The starting design is an 84-residue minibinder that lays its first two helices against EthD, a bacterial ethyl tert-butyl ether degradation protein. No design here has been made or assayed, so every structure and every effect on binding is a prediction.

Target sequence: MGTPVILASAYYPYSAGARFDFDYYRQQHLTMVHRLLSPYGLLRSEVVRGLPSPDGNSPRYLAVGLLHFADPQRLADGLAAHGAEILADVSNYTDLSPDIQFAEVLP

Starting design: MLSEQDRIYLLIATALLDALAAAIPGLPLPAVRQNLKMFRRLLRQPDNYARRNPDFARKLREYRERFRRHERLFREIIRRKERQ

This is the structural model for those sequences.
């Protein structure tokens, strides 16, 4: 049994009037993240826009950013090497502070 | 002895908290506040999960204490940037 693929998720809580620049995130932020972290096992990335909740209200999360890493050690090494630069870019696309969750991807 | 899941958590969470601590001093004030909010969320009180393994609970306490010491520094960084 090999080391698990790790999903790193950034949940951006919905807030009325909050800025989230999806074009910058897709075109600039993720481009930088792939450049810096592909040597550290980044496999793929996604961003999703929240849809209205099933009760018709605003989504719980305006956006969710998703990064898949080949294994936990390479993710940790990548954060050590480039994490500060990546985190510094968050204010360029949003004034929200994301909730971060790590998860093991199950087969 | 730590489970694989607990070891993975400590590895990645420590690296993330170190990255946040390294980013904060160089940022303009609004970005400092944004990153500090993320930092604080990661340090919220542990739940019953942590109590199930004494070795994990001990490691988690040591790790969180290390990062709590950064909060005083970050408050001073904010105070200094507010005085500009």

Binder helix 1 presents a nonpolar face to the target's helical stretch from Pro72 to Leu87, and also reaches strand residues Ile6, Ile100 and Phe102. Helix 2 makes more polar contacts, mostly along the target loop from Thr94 to Pro98. Each trial is compared with the reference, the best design so far, which at first is the starting design. All edits are to the binder.

The first trial is Leu11→Phe/Leu27→Arg. Leu11, in helix 1, rests on the target's Pro72, Gln73 and Ala76, and Leu27, in a loop, on Ala88. The predicted outcome is a loss of affinity. The binder adopts a different pose, in which Phe11 has no lasting contact and Arg27 hydrogen-bonds to Ser97 and the Pro98 backbone. Either the rigid ring or the new charge may disfavor the original fit.

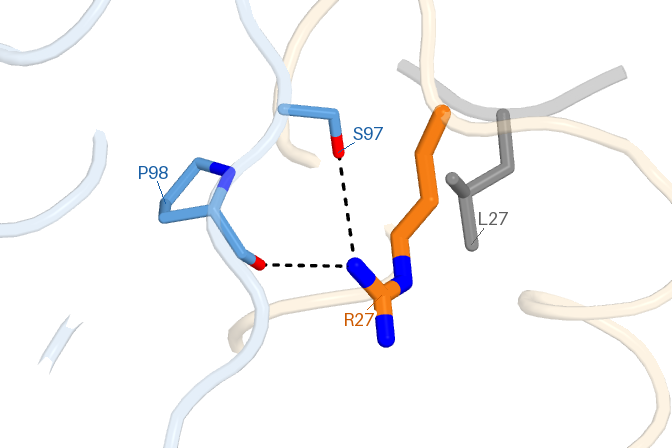
Leu27→Arg beside target Ser97 and Pro98, with the old binder overlaid on the new pose, the old side chain gray, the new one orange and target residues blue. Throughout, dashed lines are the polar contacts of just the one model drawn; the discussion ignores those that don't recur across predictions.

In Ala15→Ile/Lys37→Ala, the helix 1 alanine lies against target Ala76 and Leu79, and the helix 2 lysine against Ser97. Modelled binding comes out much weaker than for the reference. Ile15 additionally reaches Ala80, but the binder's Ile8 loses Pro4 and its Leu11 loses Pro72 and Gln73, while Ala37 only grazes Ser97. The branched isoleucine may prop the helices apart, although the shortened residue 37 could also contribute.

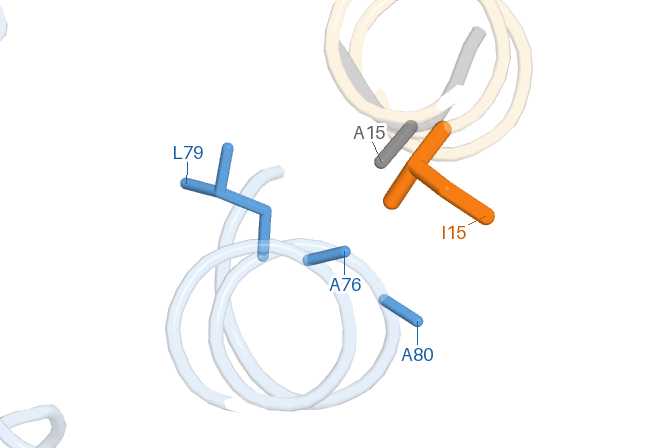
Ala15→Ile with target Ala76, Leu79 and Ala80.

Lys37→Arg/Glu71→Asp changes the same lysine beside Ser97, along with a helix 3 glutamate that has no steady partner on the target. The calculation suggests better binding, and this design becomes the reference. Arg37 hydrogen-bonds to Ser97, while Asp71 stays clear of the target. The guanidinium group, with its reach and spread of donors, is the likelier cause, though the pair is not separated.

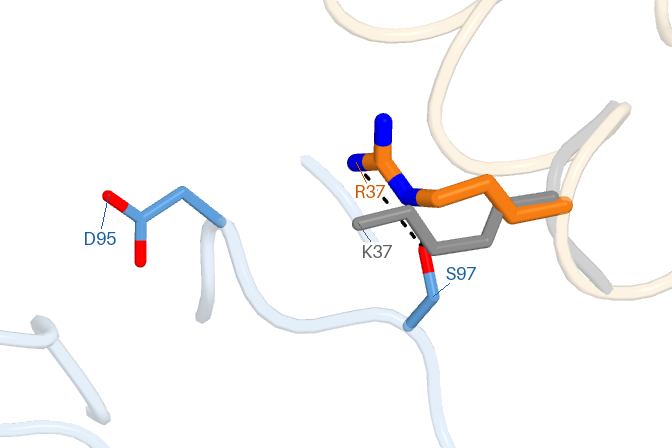
Lys37→Arg with target Asp95 and Ser97.

Next comes Ala15→Gln/Asn35→Pro, at the alanine facing target Ala76 and Leu79 and a helix 2 asparagine that skims Leu87. Given these edits, the model expects greatly diminished binding. Gln15 keeps the alanine's partners, but the binder's Leu16 loses Leu79 and its Gln34 loses Ser97. A large polar residue probably suits this close nonpolar contact poorly, and proline, lacking a backbone NH, may distort helix 2.

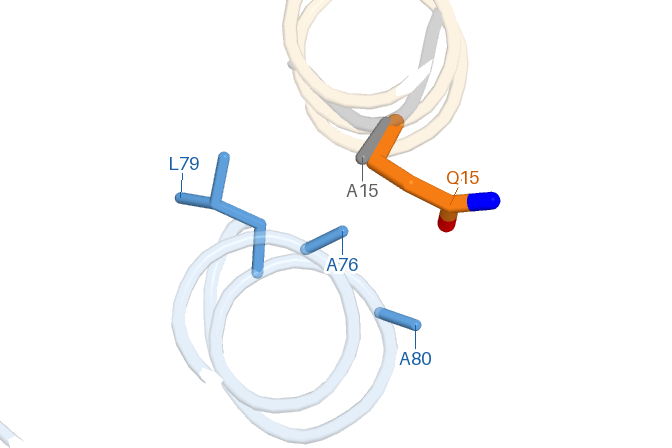
Ala15→Gln with target Ala76, Leu79 and Ala80.

Ile12→Lys/Leu16→Val alters the middle of helix 1. Ile12 sits among the target's Ile6, Pro72, Leu75 and Phe102, and Leu16 among Leu79, Leu87, Ile100 and Phe102. The prediction is a large loss of affinity. No reliable pose emerges, so new contacts cannot be assigned. The cost of burying a lysine charge in a hydrophobic pocket is the most plausible explanation.

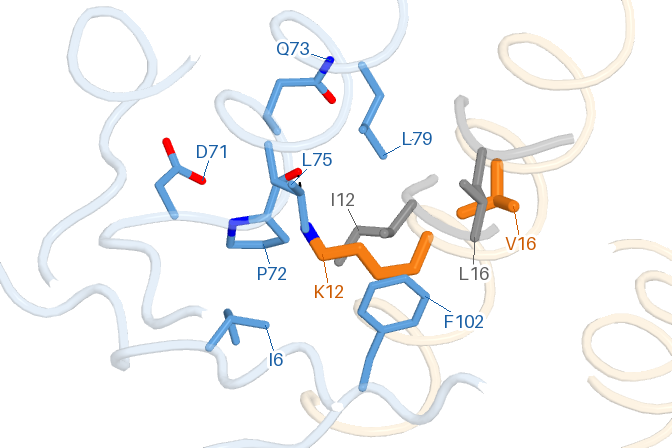
Ile12→Lys/Leu16→Val with nearby target residues including Ile6, Pro72, Leu75, Leu79 and Phe102.

Asp55→Ala/Leu60→Tyr replaces two helix 3 residues, neither in sustained contact with the target. Computed binding comes out stronger, and both edits join Arg37 and Asp71 in the reference. The new side chains also stay off the target, so contacts do not explain the gain. Alanine favors a helix more than aspartate does, and an effect on the binder's own fold is possible.

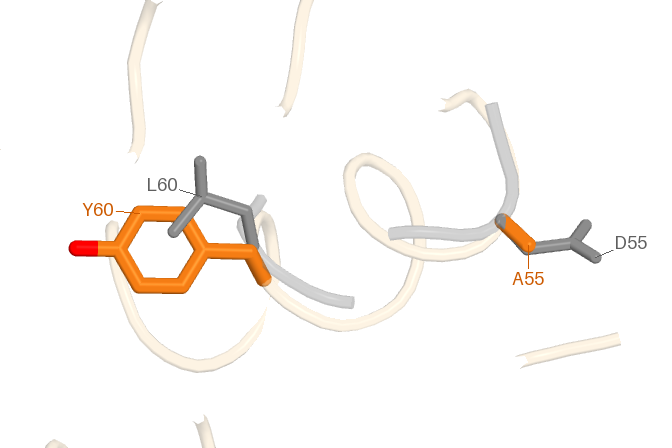
Asp55→Ala/Leu60→Tyr, with no target residue near enough to draw.

The following trial is Ala23→Gln/Gln34→Lys. Ala23, in helix 1, touches target Ala84. Gln34, in helix 2, hydrogen-bonds to the backbone of Ser91, Thr94 and Leu96, and its own backbone bonds to Ser97. The model suggests far poorer binding. Gln23 adds a bond to the Ala84 backbone, and Lys34 meets Val90 and bonds to the Thr94 and Asp95 backbone, but gives up Ser91, Leu96 and Ser97. Lysine may fit the loop badly, or Gln23 may crowd the target helix.

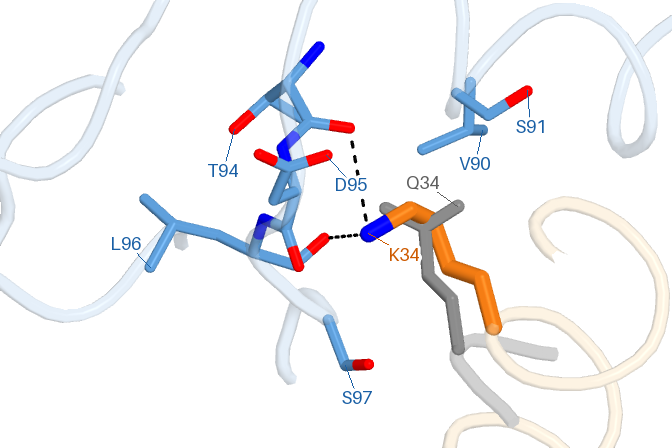
Gln34→Lys with target Val90, Ser91 and Thr94 through Ser97.

Leu11→Val/Asn35→Phe involves the leucine on target Pro72, Gln73 and Ala76 and the asparagine at the edge of Leu87. Here the model expects diminished binding. Phe35 settles against Leu87 and Ala88, but Val11 only brushes Gln73 and Ala76, and the binder's Gln34 loses Ser91. Valine seems too short to cover its patch, and the ring may disturb neighboring Gln34.

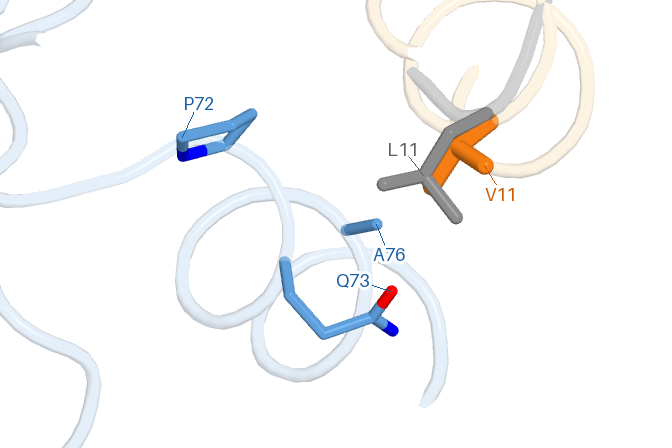
Leu11→Val with target Pro72, Gln73 and Ala76.

Ile12→Leu/Arg41→Asn pairs the pocket isoleucine with a helix 2 arginine that bonds to the target's Ser97 backbone and forms a salt bridge with Asp99. No appreciable change in affinity is predicted, and the reference stays. Leu12 keeps all the isoleucine's partners and adds Ala76, while Asn41 falls out of contact. The salt bridge may be worth little, as is common for ion pairs exposed to water, unless the leucine offsets its loss.

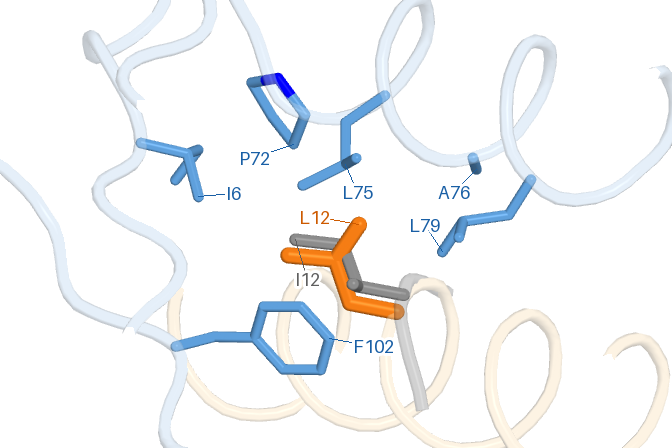
Ile12→Leu with target Ile6, Pro72, Leu75, Ala76, Leu79 and Phe102.

Ile12→Leu/Arg69→Glu combines the same pocket edit with a charge reversal in helix 3, at a residue without a steady target contact. Predicted binding comes out about equal to that of the reference. Leu12 again fills the pocket and Glu69 finds no partner, which suggests that the two aliphatic isomers serve equally well.

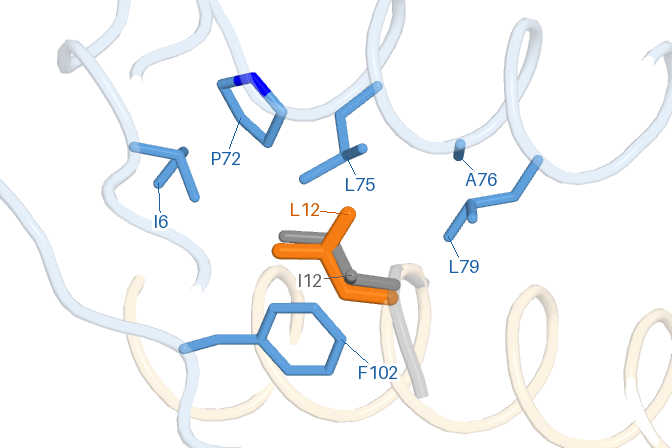
Ile12→Leu among target Ile6, Pro72, Leu75, Ala76, Leu79 and Phe102.

In Tyr9→Phe/Ile12→Leu, both original helix 1 residues touch the target's Phe102, the isoleucine from within its pocket. The calculation suggests essentially unchanged binding. Leu12 sits as before, and Phe9 makes no persistent contact, so the tyrosine's contact appears to be peripheral.

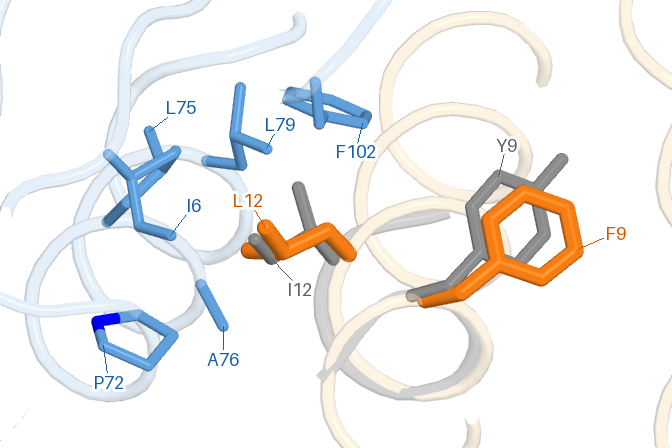
Tyr9→Phe/Ile12→Leu with target Ile6, Pro72, Leu75, Ala76, Leu79 and Phe102.

Met1→Gly/Ile12→Leu couples the pocket edit to a change at the binder's N-terminus, which does not engage the target. The model expects practically unaltered binding. Gly1 is likewise free. Leu12 gains Ala76, but the binder's Tyr9 loses Phe102 and its Leu16 loses Leu79, so leucine seems to redistribute the packing without improving it.

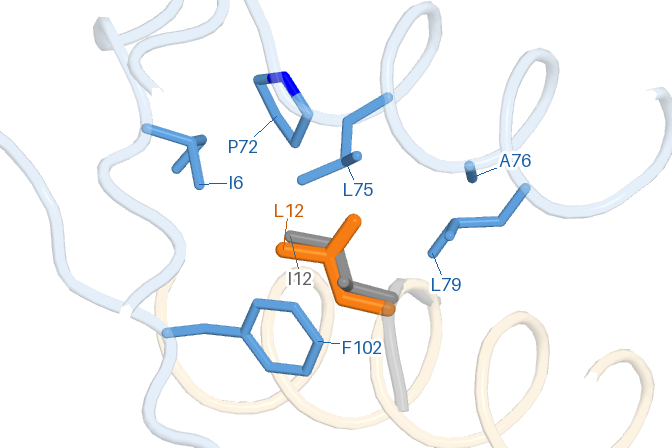
Ile12→Leu surrounded by target Ile6, Pro72, Leu75, Ala76, Leu79 and Phe102.

Leu16→Ala/Gln34→Leu replaces the leucine against target Leu79, Leu87, Ile100 and Phe102, and the glutamine bonded to the backbone from Ser91 to Leu96. The predicted outcome is little or no change in affinity. Ala16 hardly reaches the target. Leu34 cannot form side-chain hydrogen bonds, but it nestles against Val90, Ser91, Asp95, Leu96 and Ser97 and, unlike Lys34, keeps the backbone bond to Ser97. Fit to this loop may matter more than polarity, although a gain at one position could mask a loss at the other.

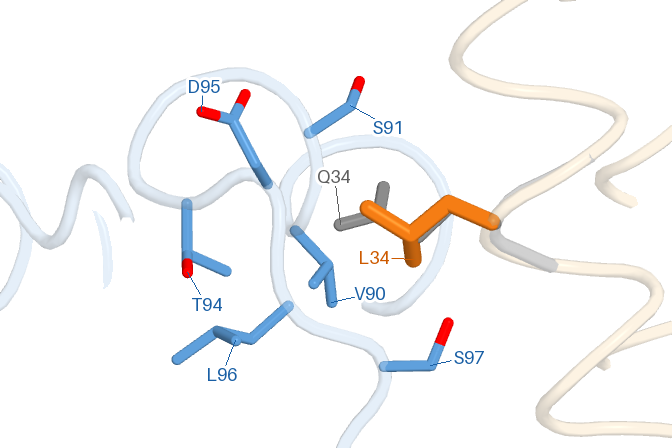
Gln34→Leu with target Val90, Ser91 and Thr94 through Ser97.

Leu11→Met/Leu16→Phe changes the leucine on the target's Pro72 patch and the one between Leu79 and Phe102. Modelled binding comes out level with the reference. Both new residues retain all their predecessors' partners. Flexible methionine can presumably mimic leucine, and the site around residue 16 appears roomy enough for a ring.

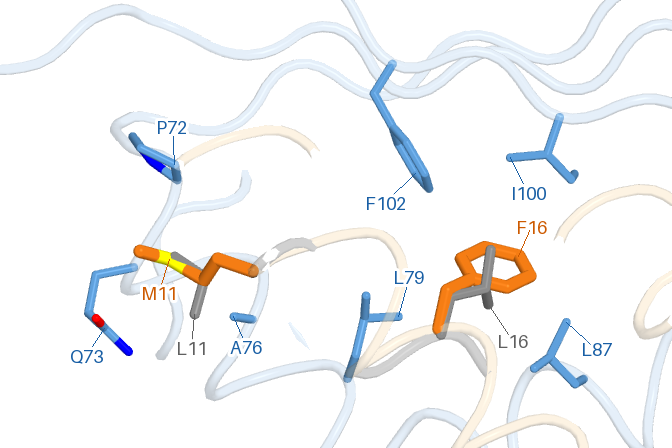
Leu11→Met/Leu16→Phe with target Pro72, Gln73, Ala76, Leu79, Leu87, Ile100 and Phe102.

Ile8→Thr/Ala19→Phe also lies in helix 1, where Ile8 touches target Pro4 and Pro72 and Ala19 faces Gly83. The calculation suggests much poorer binding. Thr8 keeps only Pro72. Phe19 spreads over Gly83, Ala84 and Leu87, while the binder's Ala15 loses Leu79 and its Leu16 loses Leu87. Alanine opposite glycine lets helices approach closely, and a ring probably wedges them apart, though the smaller, more polar Thr8 may share the cost.

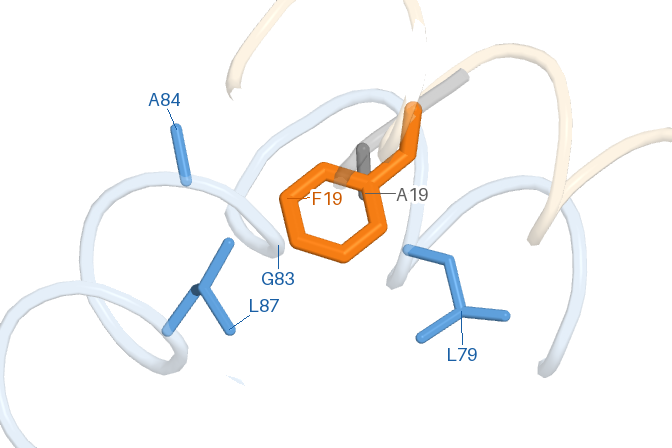
Ala19→Phe with target Leu79, Gly83, Ala84 and Leu87.

In Leu20→Ile/Gln45→Ser, the helix 1 leucine leans on target Leu87 and the helix 2 glutamine bonds to the Ile100 backbone. The model expects binding to be about the same. Ile20 preserves the nonpolar contact, whereas Ser45 no longer reaches the target, implying that the glutamine's hydrogen bond adds little.

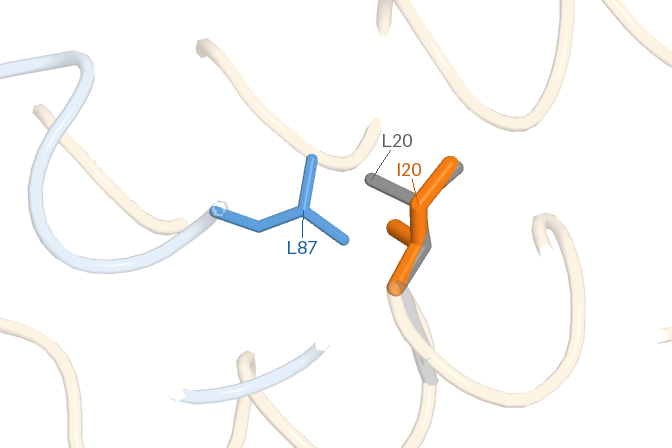
Leu20→Ile with target Leu87.

Leu11→Asp/Ala13→Asp edits the leucine on target Pro72, Gln73 and Ala76 and a helix 1 alanine at the fringe of Phe102. A large loss of affinity is predicted. Asp11 retains only a glancing contact with Ala76, Asp13 remains marginal to Phe102, and the binder's Arg41 loses its salt bridge. Carboxylates are costly to strip of water, and this largely nonpolar surface probably offers them nothing in return.

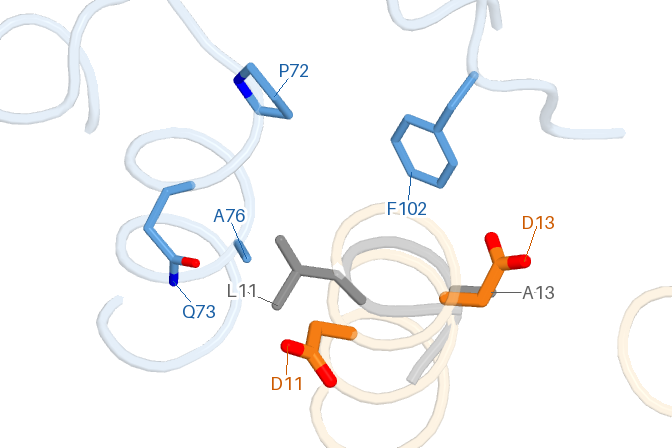
Leu11→Asp/Ala13→Asp with target Pro72, Gln73, Ala76 and Phe102.

Arg37→Lys/Tyr60→Leu restores two starting residues, replacing the arginine bonded to target Ser97 and the helix 3 tyrosine away from the interface. Computed binding comes out weaker than for the reference. Lys37 touches Ser97 without the hydrogen bond, and Leu60 has no steady contact. This supports a role for Arg37, Tyr60 or both, without distinguishing them.

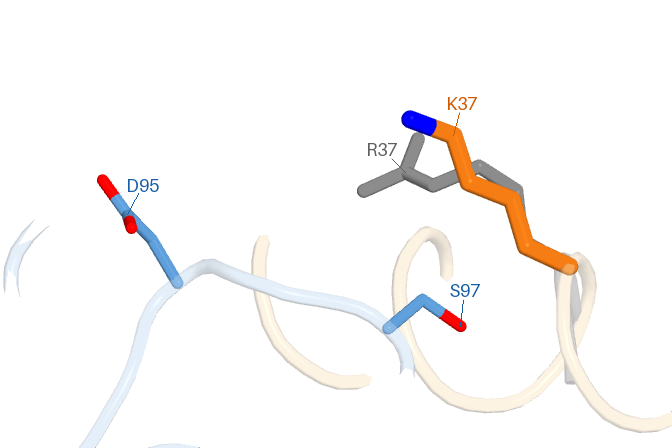
Arg37→Lys with target Asp95 and Ser97.

The best design overall carries Lys37→Arg/Asp55→Ala/Leu60→Tyr/Glu71→Asp. It is predicted to bind better than the starting design, with a confidently modelled interface.

Final design: MLSEQDRIYLLIATALLDALAAAIPGLPLPAVRQNLRMFRRLLRQPDNYARRNPAFARKYREYRERFRRHDRLFREIIRRKERQ

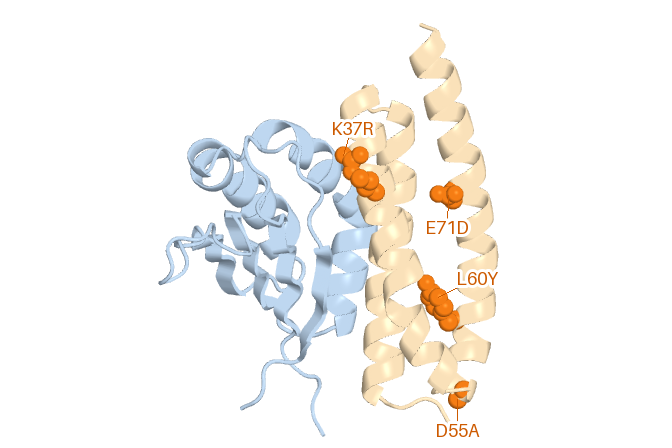
The final complex, with the target pale blue, the binder pale orange and the side chains that differ from the start as orange spheres.

For this target, the predictions favor a close-fitting nonpolar face on binder helix 1, bearing in mind that every edit was tried as part of a pair. They favor isoleucine or leucine at position 12, in the pocket of target Ile6, Pro72, Leu75 and Phe102, and leucine or methionine at 11. Isoleucine at 8 and leucine or isoleucine at 20 continue that face. Position 16 accepts nonpolar residues of varied size, whereas 15, 19 and 23 are best left as alanine against the target helix.

On helix 2, the predictions favor a residue at 34 that fits the target loop, glutamine or possibly leucine, and arginine at 37 to bond with Ser97. The polar contacts of Arg41 and Gln45 appear dispensable, and Ala55 and Tyr60 are worth retaining despite lying outside the interface. The changes to avoid are those that accompany predicted losses: charge at 11, 12, 13, 27 or 34, valine or phenylalanine at 11, proline within helix 2, and bulk where the binder's alanines meet the target, even when it adds contacts.